The binder covers a mixed surface on its target, a VapC family toxin from a type II toxin-antitoxin system of Sphingomonas. Acidic side chains from a helix, a strand and nearby loops lie beside a nonpolar patch of leucine, valine, alanine and proline.

The target sequence: MVDSNVLIDVFNRDPQWLDWSRAQIQRLNDDGHELVVNHVIVAEIATNFSSVGEMRDMLDQLDIEILPLNEDVAFAAGRAFRDYRRAHRERDAILADFLIGGQAATLSAPILTRDQSLYRRYFPDLTLITPETHHG

The starting binder: SFKEFFEALFGRMSDDDLWATLAELEARLAADPDPSQELKQAVKYARTHLRRRFEGSLEVQRRLFANAPQ

Predicted structure:
């Protein structure tokens, strides 16, 4: 699963992270991995595009598939988020974060991200691909 | 491109034929210490086509993602 921050690095040509983020997408595709984003990630990148068609064309160029949410994933994410809110007074995570991590965890799919902190804390069994684990 | 070729090829297969093809391709991939790009892409797109066809099956989705990372 490709997190929004990696995609935004590519779309906005981030002067620090473009090379790393593009290299990881290319390497994972060349190694025969299926790259996916879910509907939450689509919502987070939507401001980079003027239409769904423009977004699909860009995702197709990167060989990234859209993976729909389903009720099992949404229910599991909602349950995990409720447990998080009961266990923590500070609200440094939102439901959208749990929908991304929750779907990846449900599928045992790795996450490619520059920001590992939420996933390490709340989804400790996920495989993470980060600048710390993979130097580009 | 490999994408266009394999999407056309696998799109025409029945479910049973595509499952059998994936099993054969995965066996070839596992046996090859230095697999060709063609073989890696064939496995990728066969898995993608099956994932799309069985979108409603969480068990199939997990199976097709569980072997993704190297």
């Amino acid at each position: 699963m490709v997190d929004s921050n990696v995609l935004i690095d590519v779309f906005n040509r981030d002067p620090q992270w473009l090379d790393w983020s593009r290299a990881q997408i290319q390497r994972l595709n060349d190694d025969g991995h299926e790259l996916v984003v879910n509907h939450v990630i689509v919502a987070e990148i939507a401001t980079n595009f003027s239409s769904v068609g423009e977004m699909r064309d860009m995702l197709d160029q990167l060989d990234i598939e859209i993976l729909p949410l389903n009720e099992d994933v949404a229910f599991a994410a909602g349950r995990a988020f409720r447990d998080y809110r009961r266990a923590h007074r500070e609200r440094d995570a939102i439901l959208a974060d749990f929908l991304i991590g929750g779907q990846a965890a449900t599928l045992s799919a790795p996450i490619l991200t520059r920001d590992q902190s939420l996933y390490r804390r709340y989804f400790p069994d996920l495989t993470l691909i980060t600048p710390e684990t993979h130097h580009g | 491109s490999f994408k266009e070729f394999f999407e056309a090829l696998f799109g025409r297969m029945s479910d049973d034929d595509l499952w059998a093809t994936l099993a054969e391709l995965e066996a070839r991939l596992a046996a090859d210490p230095d697999p060709s790009q063609e073989l890696k892409q064939a496995v990728k797109y066969a898995r993608t086509h099956l994932r799309r066809r069985f979108e409603g099956s969480l068990e199939v989705q997990r199976r097709l993602f569980a072997n993704a990372p190297q």

All structures and binding outcomes described here come from computational prediction, and none is measured.

The binder's third helix runs along the acidic region, which includes target D31, E34, D63 and E65, while its fourth helix lies against target L67, T106 and L107. A script chooses the replacements, which are always in the binder. Each variant is made from the incumbent, the best design so far, and compared with it.

Q: What happens with K44->Q, in the binder's third helix?

A: It is predicted to be strongly deleterious, and the starting design stays. The lysine hydrogen-bonds to target N29, lies against G32 and H33, and forms a salt bridge with D63. With glutamine, the binder has no reliable placement. Glutamine can hydrogen-bond but is shorter and uncharged, so reach, charge or both probably matter here.

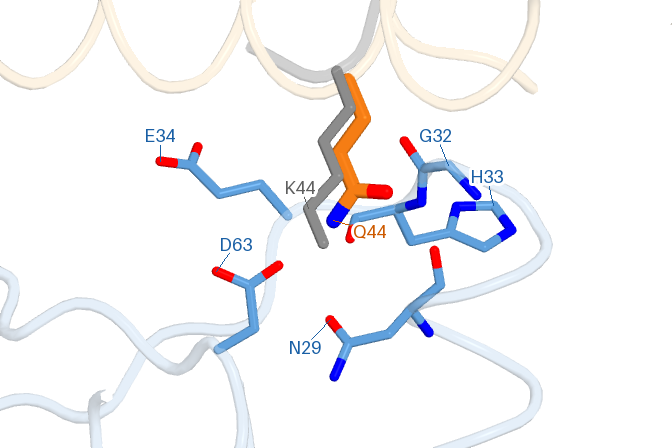
K44->Q near target N29, G32, H33, E34 and D63, with the variant laid onto the earlier pose, the old side chain gray, the new one orange and target residues blue. Dashes in these pictures mark polar contacts in a single prediction; a bond that most other predictions lack is treated as absent in the text.

Q: How does F65->Y fare in the fourth helix?

A: The replacement is predicted to be deleterious and is dropped. Phenylalanine nestles among target V36, L67, L107 and A109. Tyrosine gains a hydrogen bond to target E34 but keeps only L107 from that group. Its hydroxyl seems to draw the ring toward a polar partner at the expense of nonpolar packing.

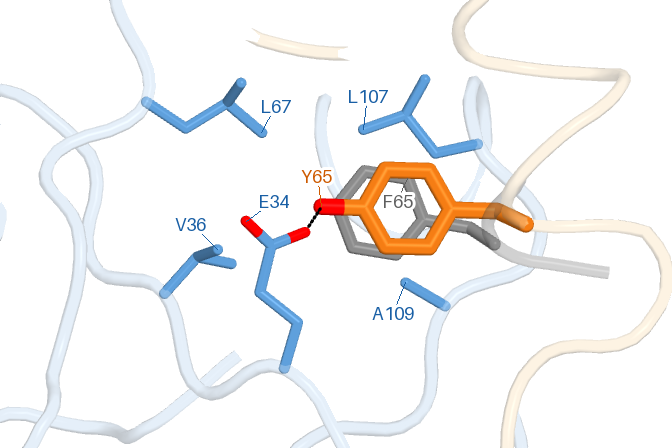
F65->Y with target E34, V36, L67, L107 and A109.

Q: What about Q70->Y, at the binder's C-terminus?

A: This is predicted to be beneficial, and the variant becomes the incumbent. Glutamine has no lasting contact with the target, whereas tyrosine rests against target H33 and P110. The backbone of binder P69 also gains a hydrogen bond to H33. Aromatic rings pack well against histidine and proline, so the tyrosine plausibly anchors a loose tail.

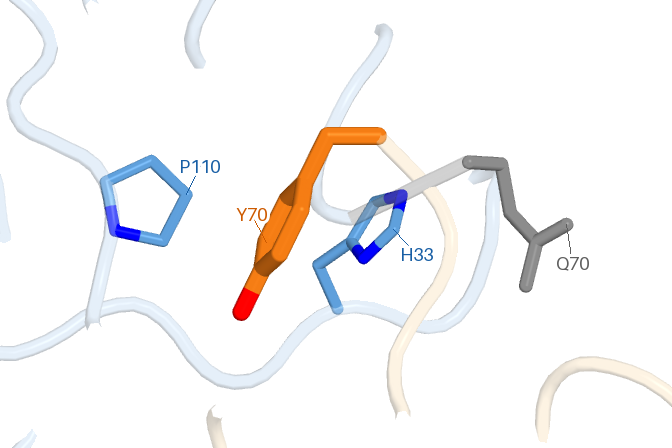
Q70->Y with target H33 and P110.

Q: What does Q41->L/Y45->F do to the third helix?

A: The pair is predicted to be deleterious, so the incumbent stands. Binder Q41 hydrogen-bonds to the backbone of target N29, and binder Y45 to target D63. Leucine only grazes N29, and phenylalanine finds no stable partner. Both replacements remove hydrogen-bonding groups from a polar stretch of the interface, though their separate costs are unknown.

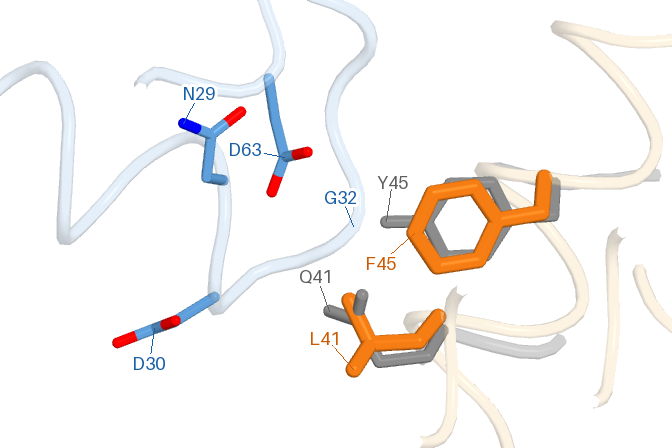
Q41->L/Y45->F with target N29, D30, G32 and D63.

Q: What follows from R62->G, in the fourth helix?

A: Glycine here is predicted to be strongly deleterious and is not kept. Arginine hydrogen-bonds to the backbone of target T106 and lies along L107, which glycine hardly reaches. Binder L58 also loses its packing against T106. Glycine tends to destabilize helices, which may add to the cost of the missing side chain.

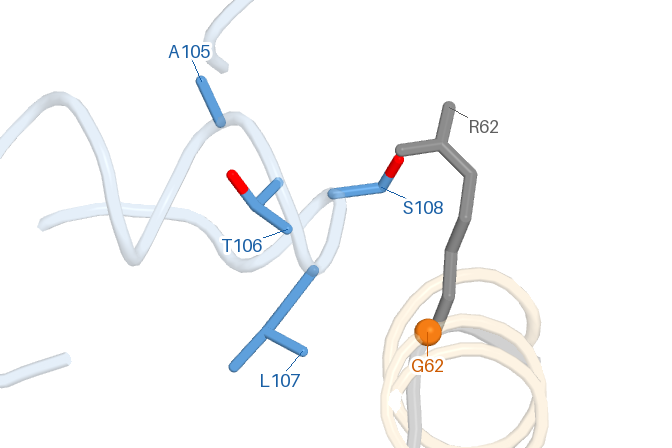
R62->G with target A105, T106, L107 and S108.

Q: And R62->E/F65->L, in the same helix?

A: Together they are predicted to be strongly deleterious, leaving the incumbent in place. Glutamate still touches target L107 but cannot donate the hydrogen bond to the T106 backbone. Leucine keeps target L67 and L107 while losing V36 and A109, as though too small for the patch. Elsewhere, binder R47 gains a salt bridge with target E34, and binder K40 loses its bridge with target D31. Neither replacement can be blamed alone.

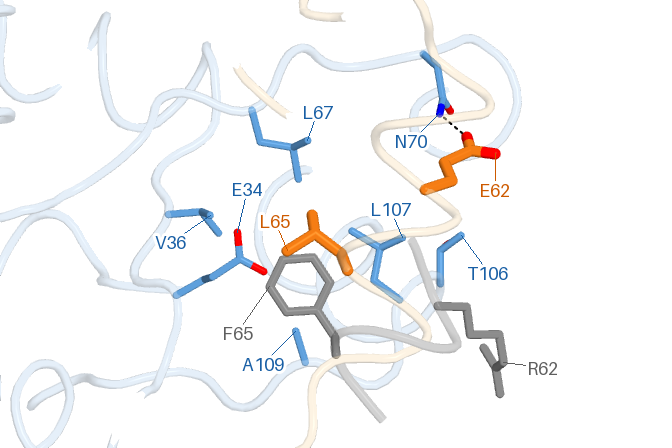
R62->E/F65->L with target E34, V36, L67, N70, T106, L107 and A109.

Q: How does K44->L compare with the incumbent?

A: It is predicted to be strongly deleterious and is discarded. The lysine's links to target N29, G32, H33 and D63 give way to an uncertain binding mode. Leucine supplies nonpolar bulk and glutamine supplies polarity, yet neither substitutes, which suggests that the long, positively charged side chain is what counts.

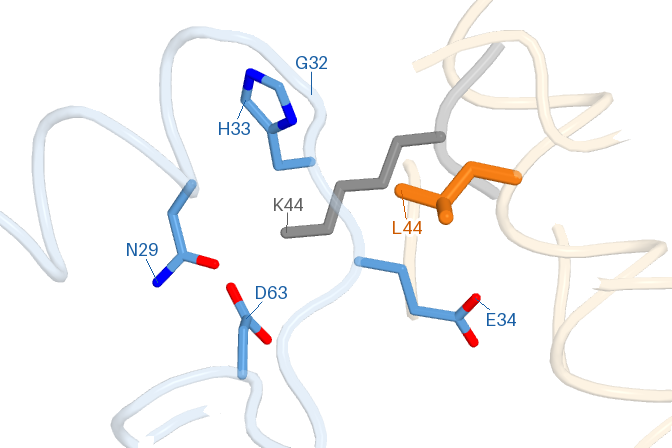
K44->L with target N29, G32, H33, E34 and D63.

Q: What comes of Q41->F/Y70->Q, in the third helix and the tail?

A: The combination is predicted to be deleterious, and the incumbent remains. Phenylalanine trades the hydrogen bond to the backbone of target N29 for packing against D30. Glutamine at the terminus only brushes target H33 and loses P110. Undoing the earlier tyrosine gain could explain the result, so the effect of phenylalanine remains unclear.

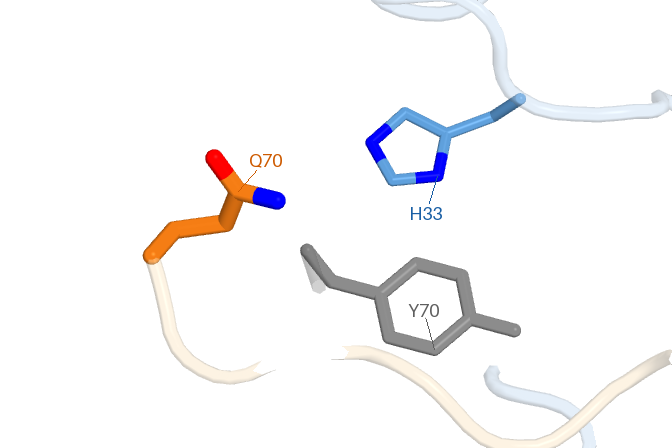
Y70->Q beside target H33, with the old binder laid onto the new pose.

Q: What about L58->V/A68->V, in the fourth helix and the tail?

A: This pair is predicted to be beneficial, and both valines enter the new incumbent. At binder position 58, packing against target T106 gives way to glancing contacts with N70, T106 and L107. At position 68, valine packs against target H33, which alanine scarcely meets. In the third helix, binder Y45 gains packing against target D63, and contacts around target E34 rearrange. A better-seated tail is a plausible reason, but neither valine is tested alone.

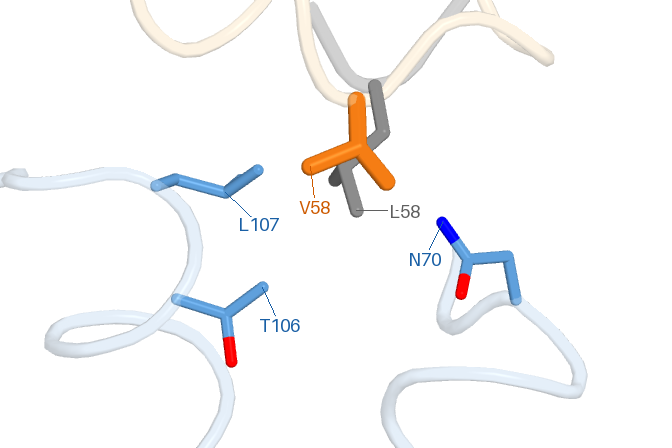
L58->V with target N70, T106 and L107.

Q: What is the effect of K3->E, in the first helix?

A: The charge reversal is predicted to be deleterious and is not adopted. Lysine forms salt bridges with target D60 and D63. Glutamate loses them and brings its negative charge close to target D63 and E65, so attraction probably turns into repulsion.

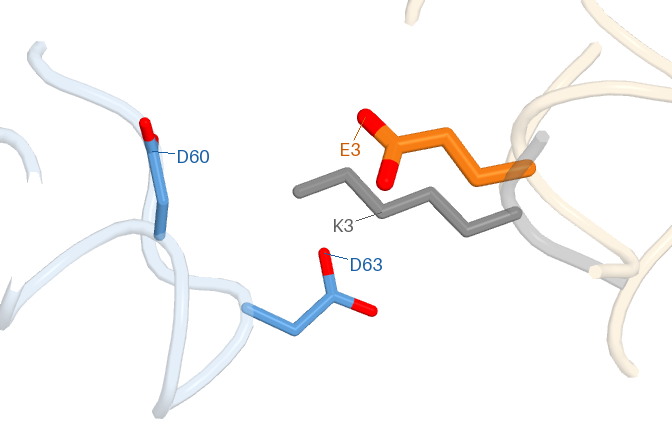
K3->E with target D60 and D63.

Q: How does the binder respond to K3->H/K40->T/V68->H?

A: The set is predicted to be strongly deleterious, and the incumbent holds. Histidine at position 3 gives up the salt bridges to target D60 and D63, retaining only a faint touch on D63. Threonine in the third helix still packs against target D31 but cannot pair with its charge. Histidine in the tail keeps target H33 and adds a hydrogen bond to the G32 backbone. The lost positive charges may well outweigh that addition.

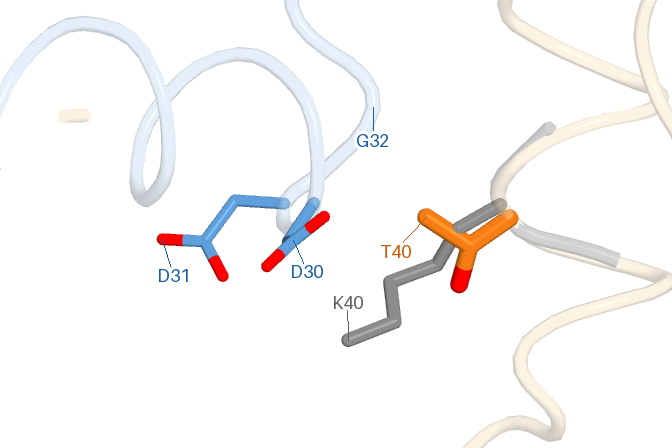
K40->T with target D30, D31 and G32.

Q: Where does Y45->E/Q61->E/V68->M lead?

A: This variant is predicted to be strongly deleterious and is set aside. In the incumbent, Y45 hydrogen-bonds to and packs against target D63, Q61 in the fourth helix leans on target L107, and V68 meets target H33. The variant has no dependable pose from which to read new contacts. Glutamates beside an aspartate and a leucine look poorly matched, but that is an inference from the old positions.

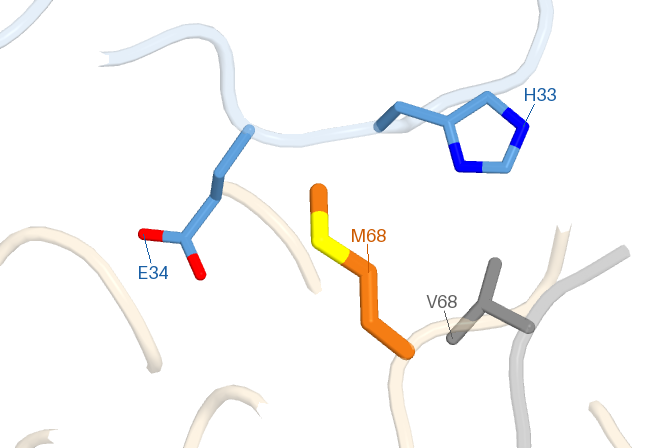
V68->M with target H33 and E34.

Q: What happens with R51->E/R52->K/Q61->I, across the third and fourth helices?

A: These replacements are predicted to be strongly deleterious, and none is kept. Binder R51 forms a salt bridge with target E34 and packs against L67, binder R52 pairs with target E65, and binder Q61 touches target L107. Afterward, the complex cannot be modelled with confidence. Reversing the charge next to E34 is a natural suspect, although this variant does not isolate it.

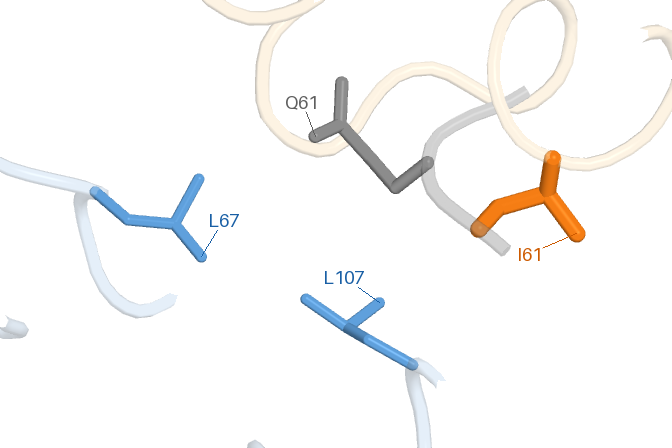
Q61->I near target L67 and L107, with the variant laid onto the earlier pose.

Q: And K44->M/R51->Y/V58->Y?

A: The trio is predicted to be strongly deleterious, so nothing is carried forward. It removes the salt bridges from binder K44 to target D63 and from binder R51 to target E34, and puts a large ring where valine skims target N70, T106 and L107. No trustworthy pose emerges. Given the earlier variants at position 44, losing that lysine might be enough, leaving the tyrosines hard to judge.

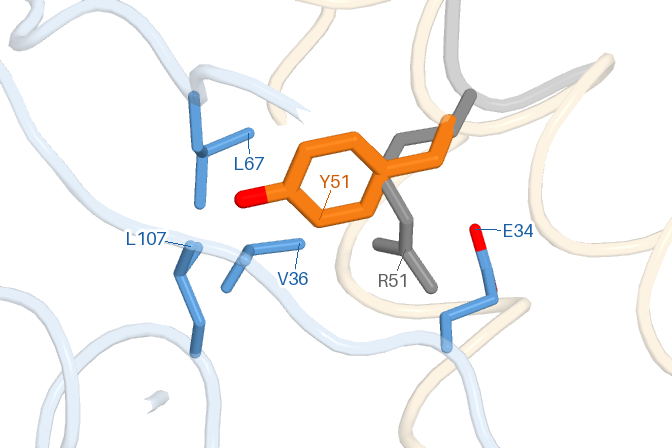
R51->Y near target E34, V36, L67 and L107, with the variant laid onto the earlier pose.

Q: How does R47->K/R52->K/R62->I turn out?

A: It is predicted to be deleterious, and the incumbent is unchanged. In the third helix, lysine at 47 loses arginine's packing against target E34, while lysine at 52 preserves the salt bridge with target E65. Isoleucine at 62 keeps target L107 but forfeits hydrogen bonds to S108 and the T106 backbone. That bond to T106 is also missing with glycine and glutamate, making it a likely contributor.

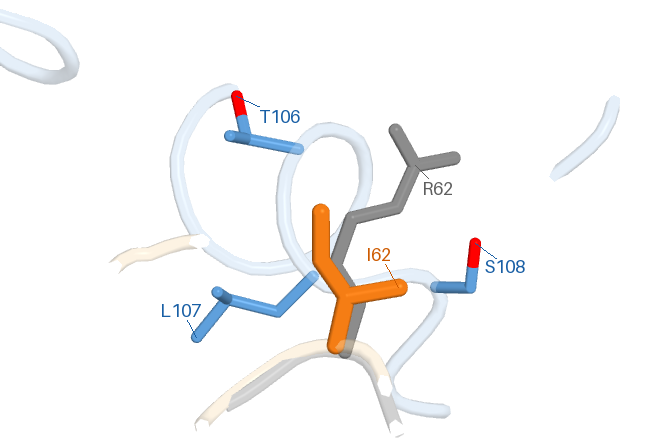
R62->I with target T106, L107 and S108.

Q: What is the result of A23->E/R47->K/E55->V?

A: The combination is predicted to be beneficial, and all three replacements pass into the new incumbent. Position 23, in the second helix, has no lasting target contact before or after. Lysine at 47 here packs against target E34, as arginine does. In the loop after the third helix, valine at 55 makes lighter contact with target P68 than glutamate does. These contacts do not explain the gain, and no single replacement can be credited.

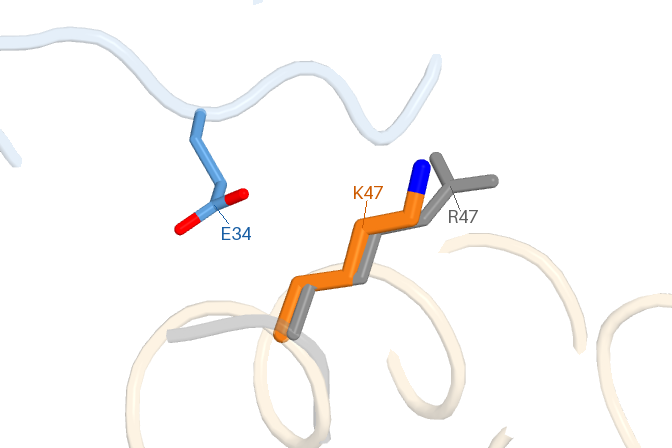
R47->K with target E34.

Q: What does R62->W/F65->L/Y70->W bring?

A: It is predicted to be strongly deleterious and is not retained. In the incumbent, R62 engages target T106 and L107, and F65 fills the nonpolar patch. Binder Y70 packs against target H33, P110 and I129, with its backbone hydrogen-bonded to target R27 and H134. The variant finds no convincing placement. Disturbing these neighboring anchors together may be too much, but the effect of either tryptophan alone is unknown.

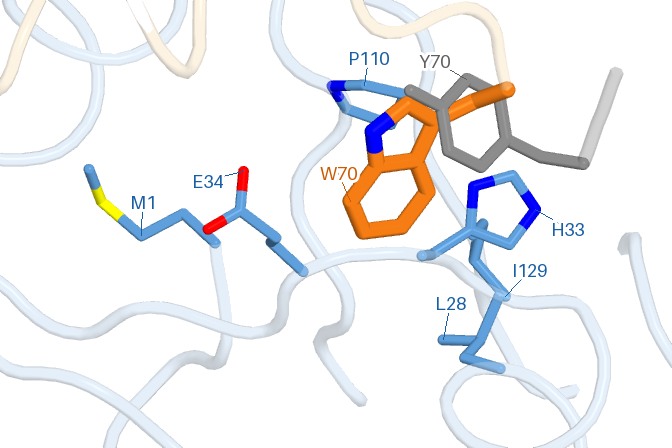
Y70->W with target M1, L28, H33, E34, P110 and I129.

The best design overall carries A23->E/R47->K/E55->V/L58->V/A68->V/Q70->Y. Relative to the start, this set is predicted to be strongly beneficial, and the interface is modelled with confidence.

Its sequence: SFKEFFEALFGRMSDDDLWATLEELEARLAADPDPSQELKQAVKYAKTHLRRRFVGSVEVQRRLFANVPY

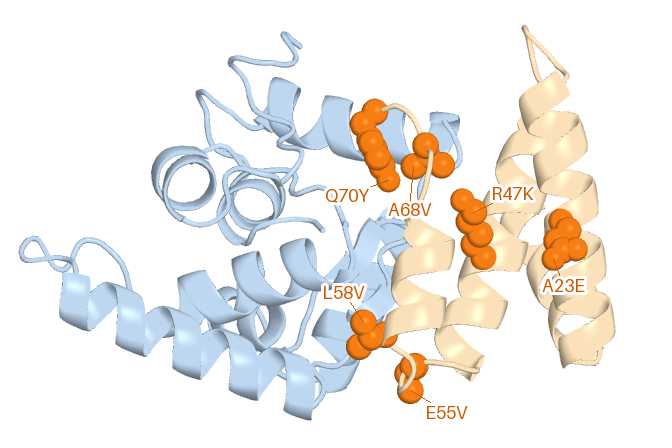
The whole final complex, with the target pale blue, the binder pale orange and side chains that differ from the start shown as orange spheres.

What this target wants, as far as the predictions go, begins with long, positive side chains facing its acidic region. The clearest cases are binder K44, reaching target N29 and D63, and binder K3, pairing with target D60 and D63. Binder K40, R51 and R52 extend the pattern to target D31, E34 and E65, and Q41 and Y45 add hydrogen bonds, though these positions are only varied in combinations.

On the nonpolar side, the predictions favor phenylalanine at binder position 65, among target V36, L67, L107 and A109. Beside it they favor arginine at 62, which can both lie along target L107 and donate a hydrogen bond to the T106 backbone. In the tail, tyrosine at 70 suits target H33 and P110, and valine at 68 adds packing against H33.

The predictions argue against neutral residues at binder position 44, negative charge facing the acidic region, a hydroxyl on the ring at 65, and replacements that give up the hydrogen bond from position 62.